Researcher: The target is a DUF2846 domain-containing protein from Neisseria, possibly just one domain of it, and the binder is a 64-residue minibinder.

Target sequence: MKKYLFVCMLFPLALTACQSSSPRFVHLEQPEYNHGKLYIYRPHNYKNAKVVYEVYAGDIKIGHIHNGHHIHKDLPFGIHKVHLKNAQTSLNVPLRIDEIKCLRLTFNEQQQPVLQKMLYEQCKVDILSTKSSI

Starting binder sequence: LLRILRRIQRMLTRRRERLERQLERAEENGDSEETIVNILMRLAIVRNMEKANARMIFRVLEAA

In silico complex, binder last:
């Protein structure tokens, strides 16, 4: 009468494995009507690893970007000043309707954060090595 | 009807692509924010027309 316990244990592990190893194409989400979507990702780097950056587009809070994570936000089409509240980093980002635009957060030789526009194709690859900030 | 809608689709797509190239050049040339915003607004109009026309094509094909 114990055979069902073994099956129950396997189901939870299988769900966890499917979820954690999901081959689900990391499909960068499509933006809302009259919006573009901005992704920001931060590759793993042990330099400044404990520092968390608060990211804004103008007055719109995008989120907090941790080491090895990515964030995203739907923004109206237009020009957005993407900046870090706790650093001097700023980048003007034109965003087209229906565009998915990606920025990479890295560090320069002075260990200061830098935002760089990335090609969509490169972003799709790089972002797979980062975790979503839920 | 389908042949006309497909012609409109090609025209809208070409216009969107021209505007995208204009935007790229404007960014490279360091054109004013006003110029860039104008191009972005025109892109929004054309892209919305392009999507609306694509939906009409889909409905025609579905009804056949």
């Amino acid at each position: 009468m114990k055979k069902y316990l073994f099956v129950c244990m396997l189901f939870p592990l299988a769900l966890t494995a499917c979820q954690s190893s999901s081959p689900r194409f990391v499909h960068l989400e499509q933006p809302e009507y009259n919006h573009g979507k901005l992704y920001i990702y931060r590759p793993h780097n042990y330099k400044n690893a404990k520092v968390v950056y608060e990211v804004y587009a103008g007055d719109i809070k995008i989120g907090h970007i941790h080491n090895g994570h990515h964030i995203h936000k739907d923004l109206p089409f237009g020009i957005h000043k993407v900046h870090l509240k706790n650093a001097q980093t700023s980048l003007n980002v034109p965003l087209r309707i229906d565009e998915i635009k990606c920025l990479r957060l890295t560090f320069n030789e002075q260990q200061q954060p830098v935002l760089q526009k990335m090609l969509y194709e490169q972003c799709k690859v790089d972002i797979l090595s980062t975790k979503s900030s839920i | 009807l389908l042949r006309i809608l497909r012609r409109i689709q090609r025209m809208l797509t070409r216009r969107r692509e021209r505007l995208e190239r204009q935007l790229e050049r404007a960014e490279e040339n360091g054109d004013s924010e006003e110029t860039i915003v104008n191009i972005l607004m025109r892109l929004a109009i054309v892209r919305n027309m392009e999507k609306a026309n694509a939906r009409m094509i889909f409905r025609v094909l579905e009804a056949a």

What is the site like?

Modeller: On the target, strand residues Gly78, Ile79 and Pro94 form a largely nonpolar surface, alongside loops carrying Tyr33, Asn34, Phe77, Arg96, Ile97 and Asp98. The binder meets it with two helices, mainly the second. All the structures and binding effects here come from computer prediction, not laboratory measurement.

Researcher: What affinity change is expected if the binder takes Glu33 to Asp, Arg47 to Lys and Met49 to Ala?

Modeller: A predicted decrease. In the second helix, Asp33 still rests on the target's Ile79, and position 49 has no steady contact either way. Arg47 formed a salt bridge with the target's Asp98, whereas Lys47 here hydrogen-bonds to the backbone of Ile97. The binder's Glu20 also stops leaning on Arg96. The lost charge pair may be the cost. The starting sequence remains the working design.

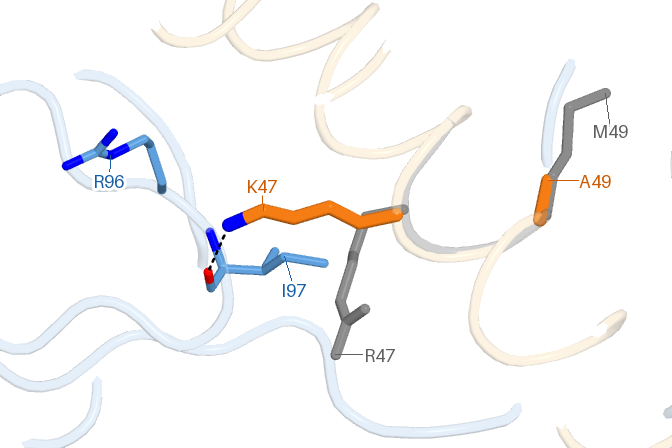
Arg47 to Lys and Met49 to Ala near the target's Arg96 and Ile97, with old side chains gray (overlaid on the new pose), new ones orange and target residues blue. Dashes in these pictures mark polar contacts in a single prediction; only those that persist from model to model count as bonds in the text.

Researcher: Would Glu27 to Pro with Met41 to Leu compromise the hold?

Modeller: Very likely, and severely. Glu27, in the first helix, lay against the target's Pro94, and Met41 against Phe77, but this variant cannot be placed reliably. Proline lacks the backbone hydrogen a helix needs, making it a suspect, though neither mutation appears alone.

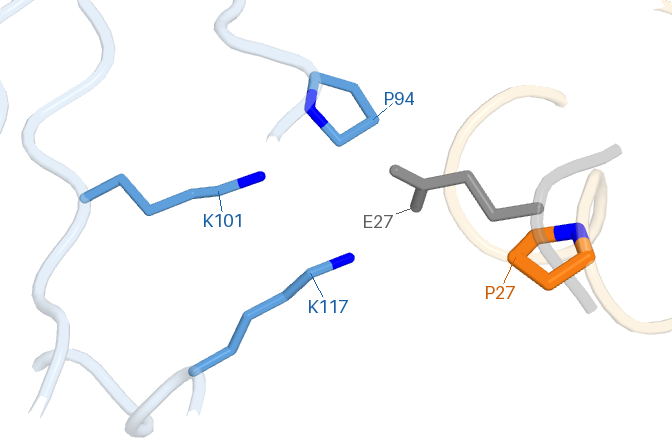
Glu27 to Pro, overlaid on the earlier pose, with the target's Pro94, Lys101 and Lys117.

Researcher: Is a variant with Val37 to Glu, Asn48 to Leu and Lys51 to Arg stronger or weaker than the working design?

Modeller: Weaker, by prediction. Leu48 trades asparagine's contacts with the target's Tyr33 and Asn34 for Ile97. Arg51 picks up both abandoned partners and keeps the salt bridge to Asp98. Glu37 still meets Ile79, but puts a charge against a greasy side chain, which may be unfavorable.

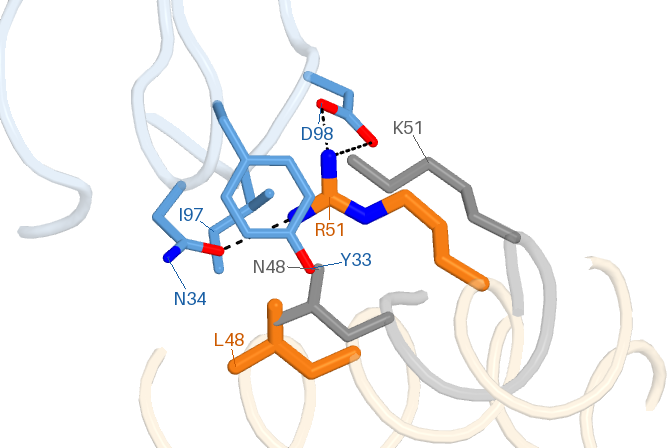
Asn48 to Leu and Lys51 to Arg with the target's Tyr33, Asn34, Ile97 and Asp98.

Researcher: How would you tag Arg6 to Tyr, Ile36 to Leu and Lys51 to Arg: better, worse or a tie?

Modeller: Worse in predicted binding. Position 6 stays off the interface, Leu36 keeps the contact with the target's Ile79, and Arg51 adds Tyr33 while still pairing with Asp98. The binder's Glu27 even gains a salt bridge to Lys117. These contacts don't explain the decline.

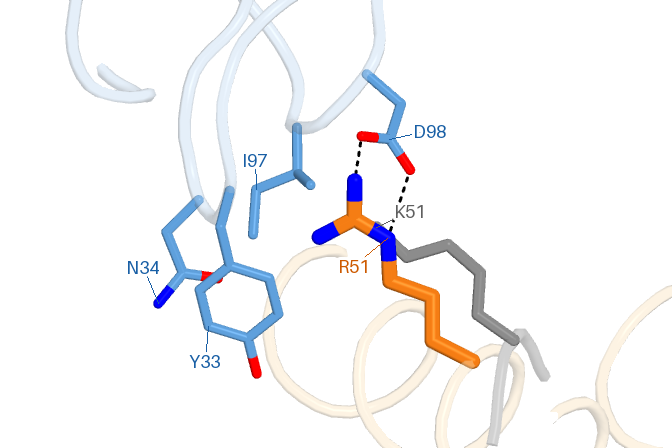
Lys51 to Arg with the target's Tyr33, Asn34, Ile97 and Asp98.

Researcher: What should Glu20 to Tyr with Glu33 to Ile do to affinity?

Modeller: A large drop is predicted. Glu20 lay along the target's Arg96 and formed a salt bridge with it, while Glu33 touched Ile79. Now no dependable pose emerges. Both mutations remove an acid, and tyrosine cannot balance the arginine's charge, which could be part of the trouble.

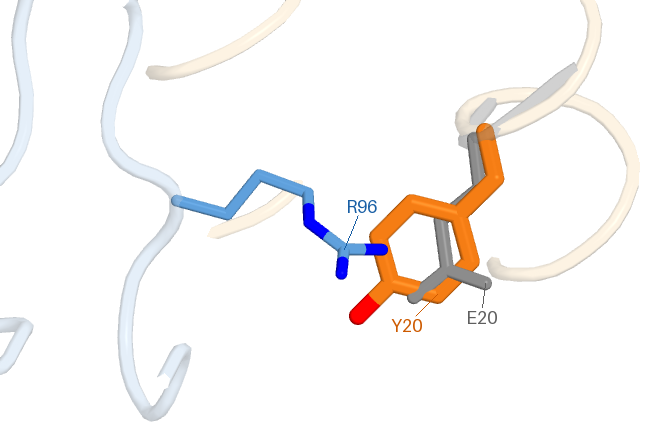
Glu20 to Tyr, overlaid on the earlier pose, beside the target's Arg96.

Researcher: Would Leu40 to Arg and Leu43 to Val loosen the hold?

Modeller: Yes, it is expected to loosen greatly. Both leucines, in the second helix, lay against the target's Arg96, and Leu40 also covered Gly78. The variant's placement is uncertain. Glycine has no side chain and lets a helix approach closely, so a long arginine there may crowd the surface, besides repelling Arg96.

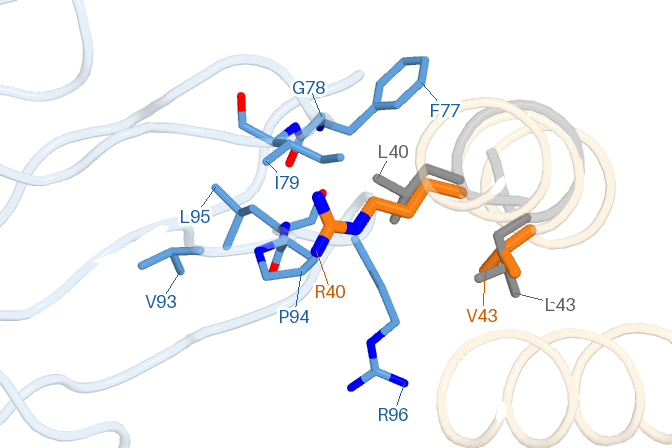
Leu40 to Arg and Leu43 to Val, overlaid on the earlier pose, near the target's Gly78, Pro94 and Arg96.

Researcher: Stronger or weaker with Glu20 to Asp and Glu33 to Asp?

Modeller: Stronger, as modelled, so this becomes the working design. Asp20 keeps both the packing and the salt bridge with the target's Arg96, and Asp33 stays on Ile79. Shorter acids have less flexibility to lose on binding, but the unchanged contacts offer no clear explanation.

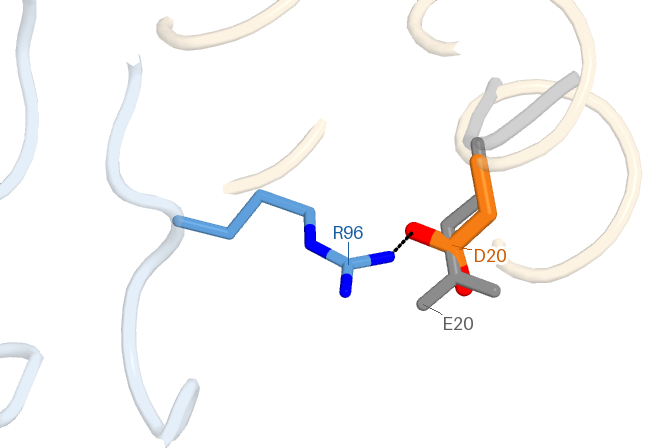
Glu20 to Asp beside the target's Arg96.

Researcher: Which tag fits Leu23 to Val with Leu40 to Tyr?

Modeller: Far worse, in the prediction. Leu23 flanked the target's Arg96 from the first helix, and Leu40 met Arg96 and Gly78 from the second. The variant has no convincing bound arrangement. Tyrosine, like arginine, may be too large at position 40, and valine suits helices less well than leucine.

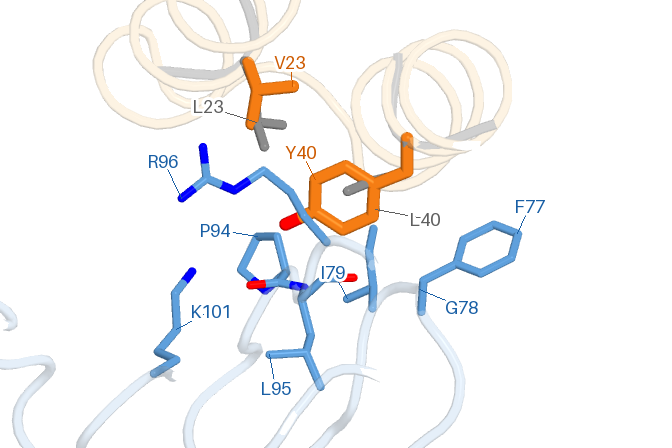
Leu40 to Tyr and Leu23 to Val, overlaid on the earlier pose, near the target's Gly78, Pro94 and Arg96.

Researcher: What is the expected affinity change for Met41 to Arg, Leu43 to His and Asn48 to Ile?

Modeller: A predicted increase, and all three mutations join the working design. Arg41 only grazes the target's Phe77, as Met41 did by this stage, and His43 takes over against Arg96. Ile48 gives up a hydrogen bond to Asn34 but nestles against Asn34 and Ile97, while the binder's Lys51 supplies that bond instead. Covering Ile97 while keeping Asn34 satisfied may help, though Leu48 did much the same in a variant that fared worse.

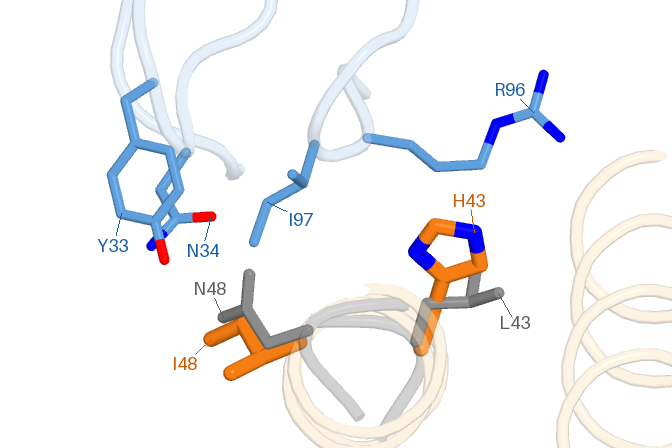
Asn48 to Ile and Leu43 to His with the target's Tyr33, Asn34, Arg96 and Ile97.

Researcher: Would Arg16 to Ala, Arg47 to Lys and Lys51 to His compromise the hold?

Modeller: Unlikely; it is predicted to tighten, so this is the new working design. Position 16 makes no steady contact. Lys47 lies against the target's Ile97 and Asp98, this time keeping the salt bridge. His51 gives up lysine's bridge to Asp98, but hydrogen-bonds to Asp98 and Asn34 and rests against Tyr33 and Asn34. The binder's Glu24 gains a bridge to Arg96, and Asp20 settles against that arginine. Together these may outweigh Ile48 leaving Asn34 and the binder's Glu50 nearing the like-charged Asp98.

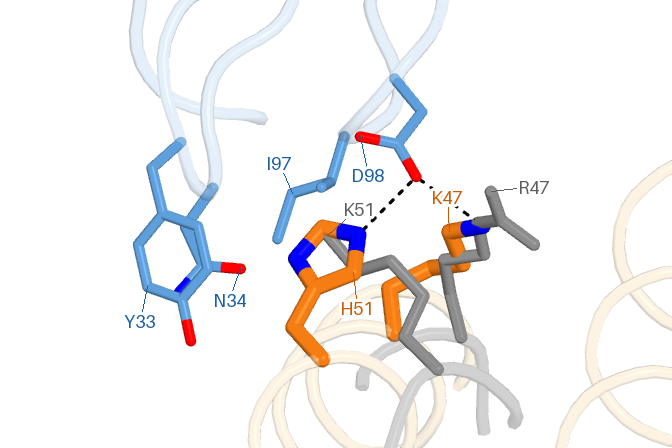
Lys51 to His and Arg47 to Lys with the target's Tyr33, Asn34, Ile97 and Asp98.

Researcher: Is Val37 to Gln, Lys47 to Arg and His51 to Lys a stronger or weaker combination?

Modeller: Much weaker, by prediction. Gln37 swaps nonpolar contact with the target's Ile79 for a hydrogen bond to its backbone. Arg47 and Lys51 both pair with Asp98, but no longer lie against Ile97 and Tyr33 respectively. The binder's Arg55 also leaves Tyr33, and Glu24 loses its bridge to Arg96. Extra charge pairing at Asp98 apparently cannot replace close packing.

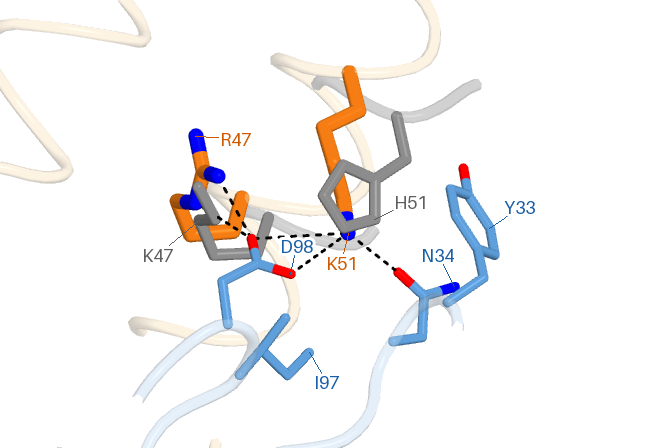
His51 to Lys and Lys47 to Arg with the target's Tyr33, Asn34, Ile97 and Asp98.

Researcher: Better, worse or a tie for Leu23 to Val, Glu27 to Ala and Ala44 to Tyr?

Modeller: Far worse in computed binding. Val23 still reaches the target's Arg96. In the working design Glu27 rests on Pro94 and bridges Lys101 and Lys117, despite the nearby Glu99; alanine merely brushes Pro94. Tyr44 adds Ile97 to its contact with Phe77, but Ile48 loses Ile97 and His51 loses Asn34. Both the missing acid and a ring wedging its neighbors away could contribute.

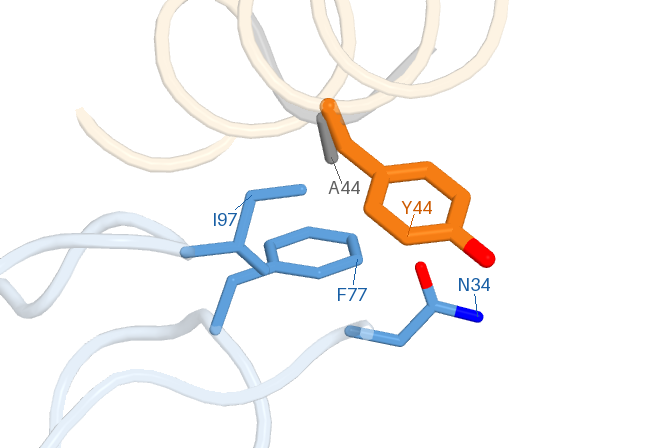
Ala44 to Tyr with the target's Asn34, Phe77 and Ile97.

Researcher: How should affinity respond to Glu24 to Val, Val37 to Glu and Lys47 to Ser?

Modeller: With a large predicted decrease. Val24 cannot form the salt bridge to the target's Arg96, and Ser47 keeps Ile97 but loses the bridge to Asp98. Glu37 hardly reaches Ile79. Charge pairing and nonpolar contact suffer together, so the blame can't be divided.

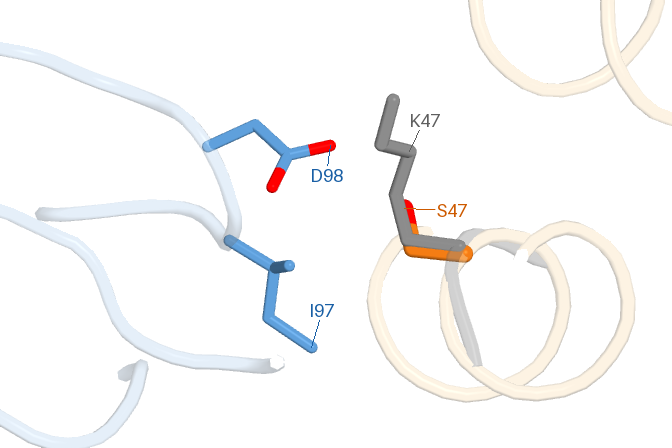
Lys47 to Ser with the target's Ile97 and Asp98.

Researcher: Would Glu24 to Trp, His51 to Tyr and Arg55 to Gly weaken the hold?

Modeller: Probably, and by a lot. Trp24 loses the target's Arg96 and finds no steady partner. Tyr51 keeps Tyr33 and the hydrogen bond to Asp98 but loses Asn34, so a larger ring seems an incomplete substitute for histidine. Gly55 gives up Tyr33 and may destabilize the helix, while Ile48 comes off Ile97.

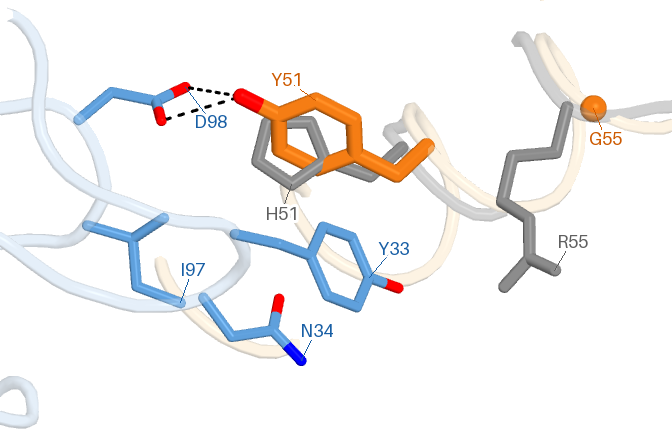
His51 to Tyr and Arg55 to Gly with the target's Tyr33, Asn34, Ile97 and Asp98.

Researcher: Stronger or weaker with Glu27 to Trp, Ala44 to Leu and Lys47 to Tyr?

Modeller: Predicted to be far weaker, with no trustworthy pose. The mutations remove the charges that paired with the target's Lys101, Lys117 and Asp98, and add bulk where alanine met Phe77. Any of these could be responsible.

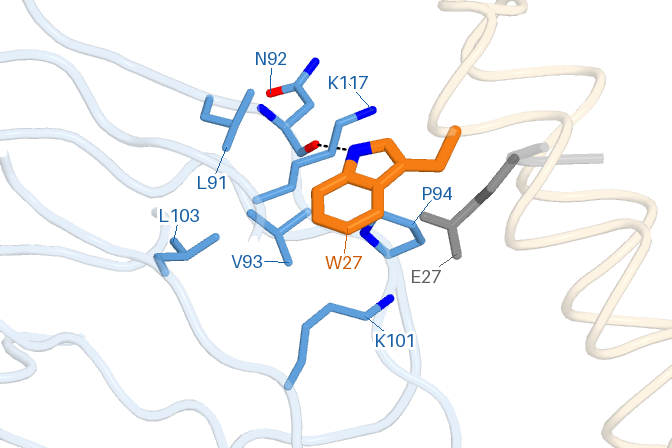
Glu27 to Trp near the target's Pro94, Lys101 and Lys117.

Researcher: And the tag for Leu23 to Ile with Ile36 to Thr?

Modeller: Far worse, as predicted binding goes. Leu23 lay against the target's Arg96, and Ile36 spanned Ile79 and Pro94, but this variant's position is unresolved. Threonine makes that contact smaller and more polar, and isoleucine, like valine, branches near the backbone, which may fit position 23 poorly.

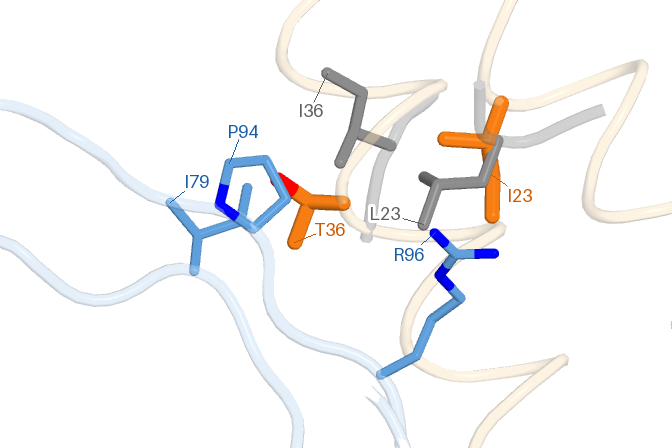
Ile36 to Thr and Leu23 to Ile, overlaid on the earlier pose, with the target's Ile79, Pro94 and Arg96.

Researcher: Which design comes out best overall?

Modeller: The working design carrying Ala16, Asp20, Asp33, Arg41, His43, Lys47, Ile48 and His51. Its predicted binding is far better than the start's, and its interface is modelled with confidence.

Final binder sequence: LLRILRRIQRMLTRRAERLDRQLERAEENGDSDETIVNILRRHAIVKIMEHANARMIFRVLEAA

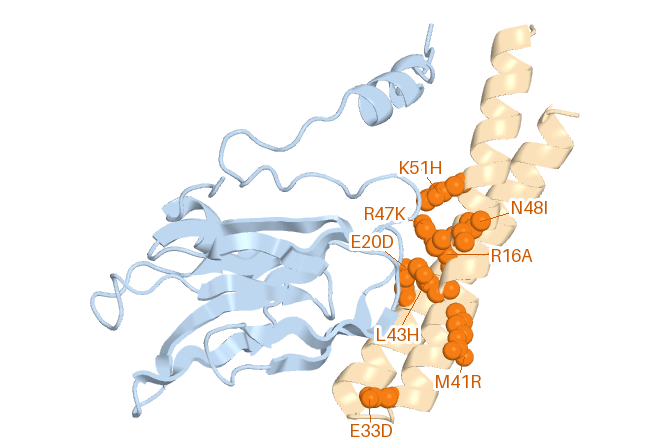
The whole final complex, with the target pale blue, the binder pale orange and side chains that differ from the start as orange spheres.

Researcher: So what does this target want from a binder?

Modeller: The predictions favor a snug nonpolar center, with the binder's Ile36, Val37, Leu40 and Ala44 over the target's Phe77, Gly78, Ile79 and Pro94. Around it they favor matched charges: Asp20 and Glu24 for the target's Arg96, Glu27 for Lys101 and Lys117, and Lys47 for Asp98. Leu23 and His43 flank Arg96, Ile48 covers Ile97, and His51 combines ring packing on Tyr33 with hydrogen bonds to Asn34 and Asp98.

Because mutations came in groups, each preference is an inference. Still, the predictions argue against extra bulk at binder positions 40 and 44, polar side chains at 36 and 37, valine or isoleucine at 23, and removing the acids at 20, 24 and 27 or the positive charge at 47.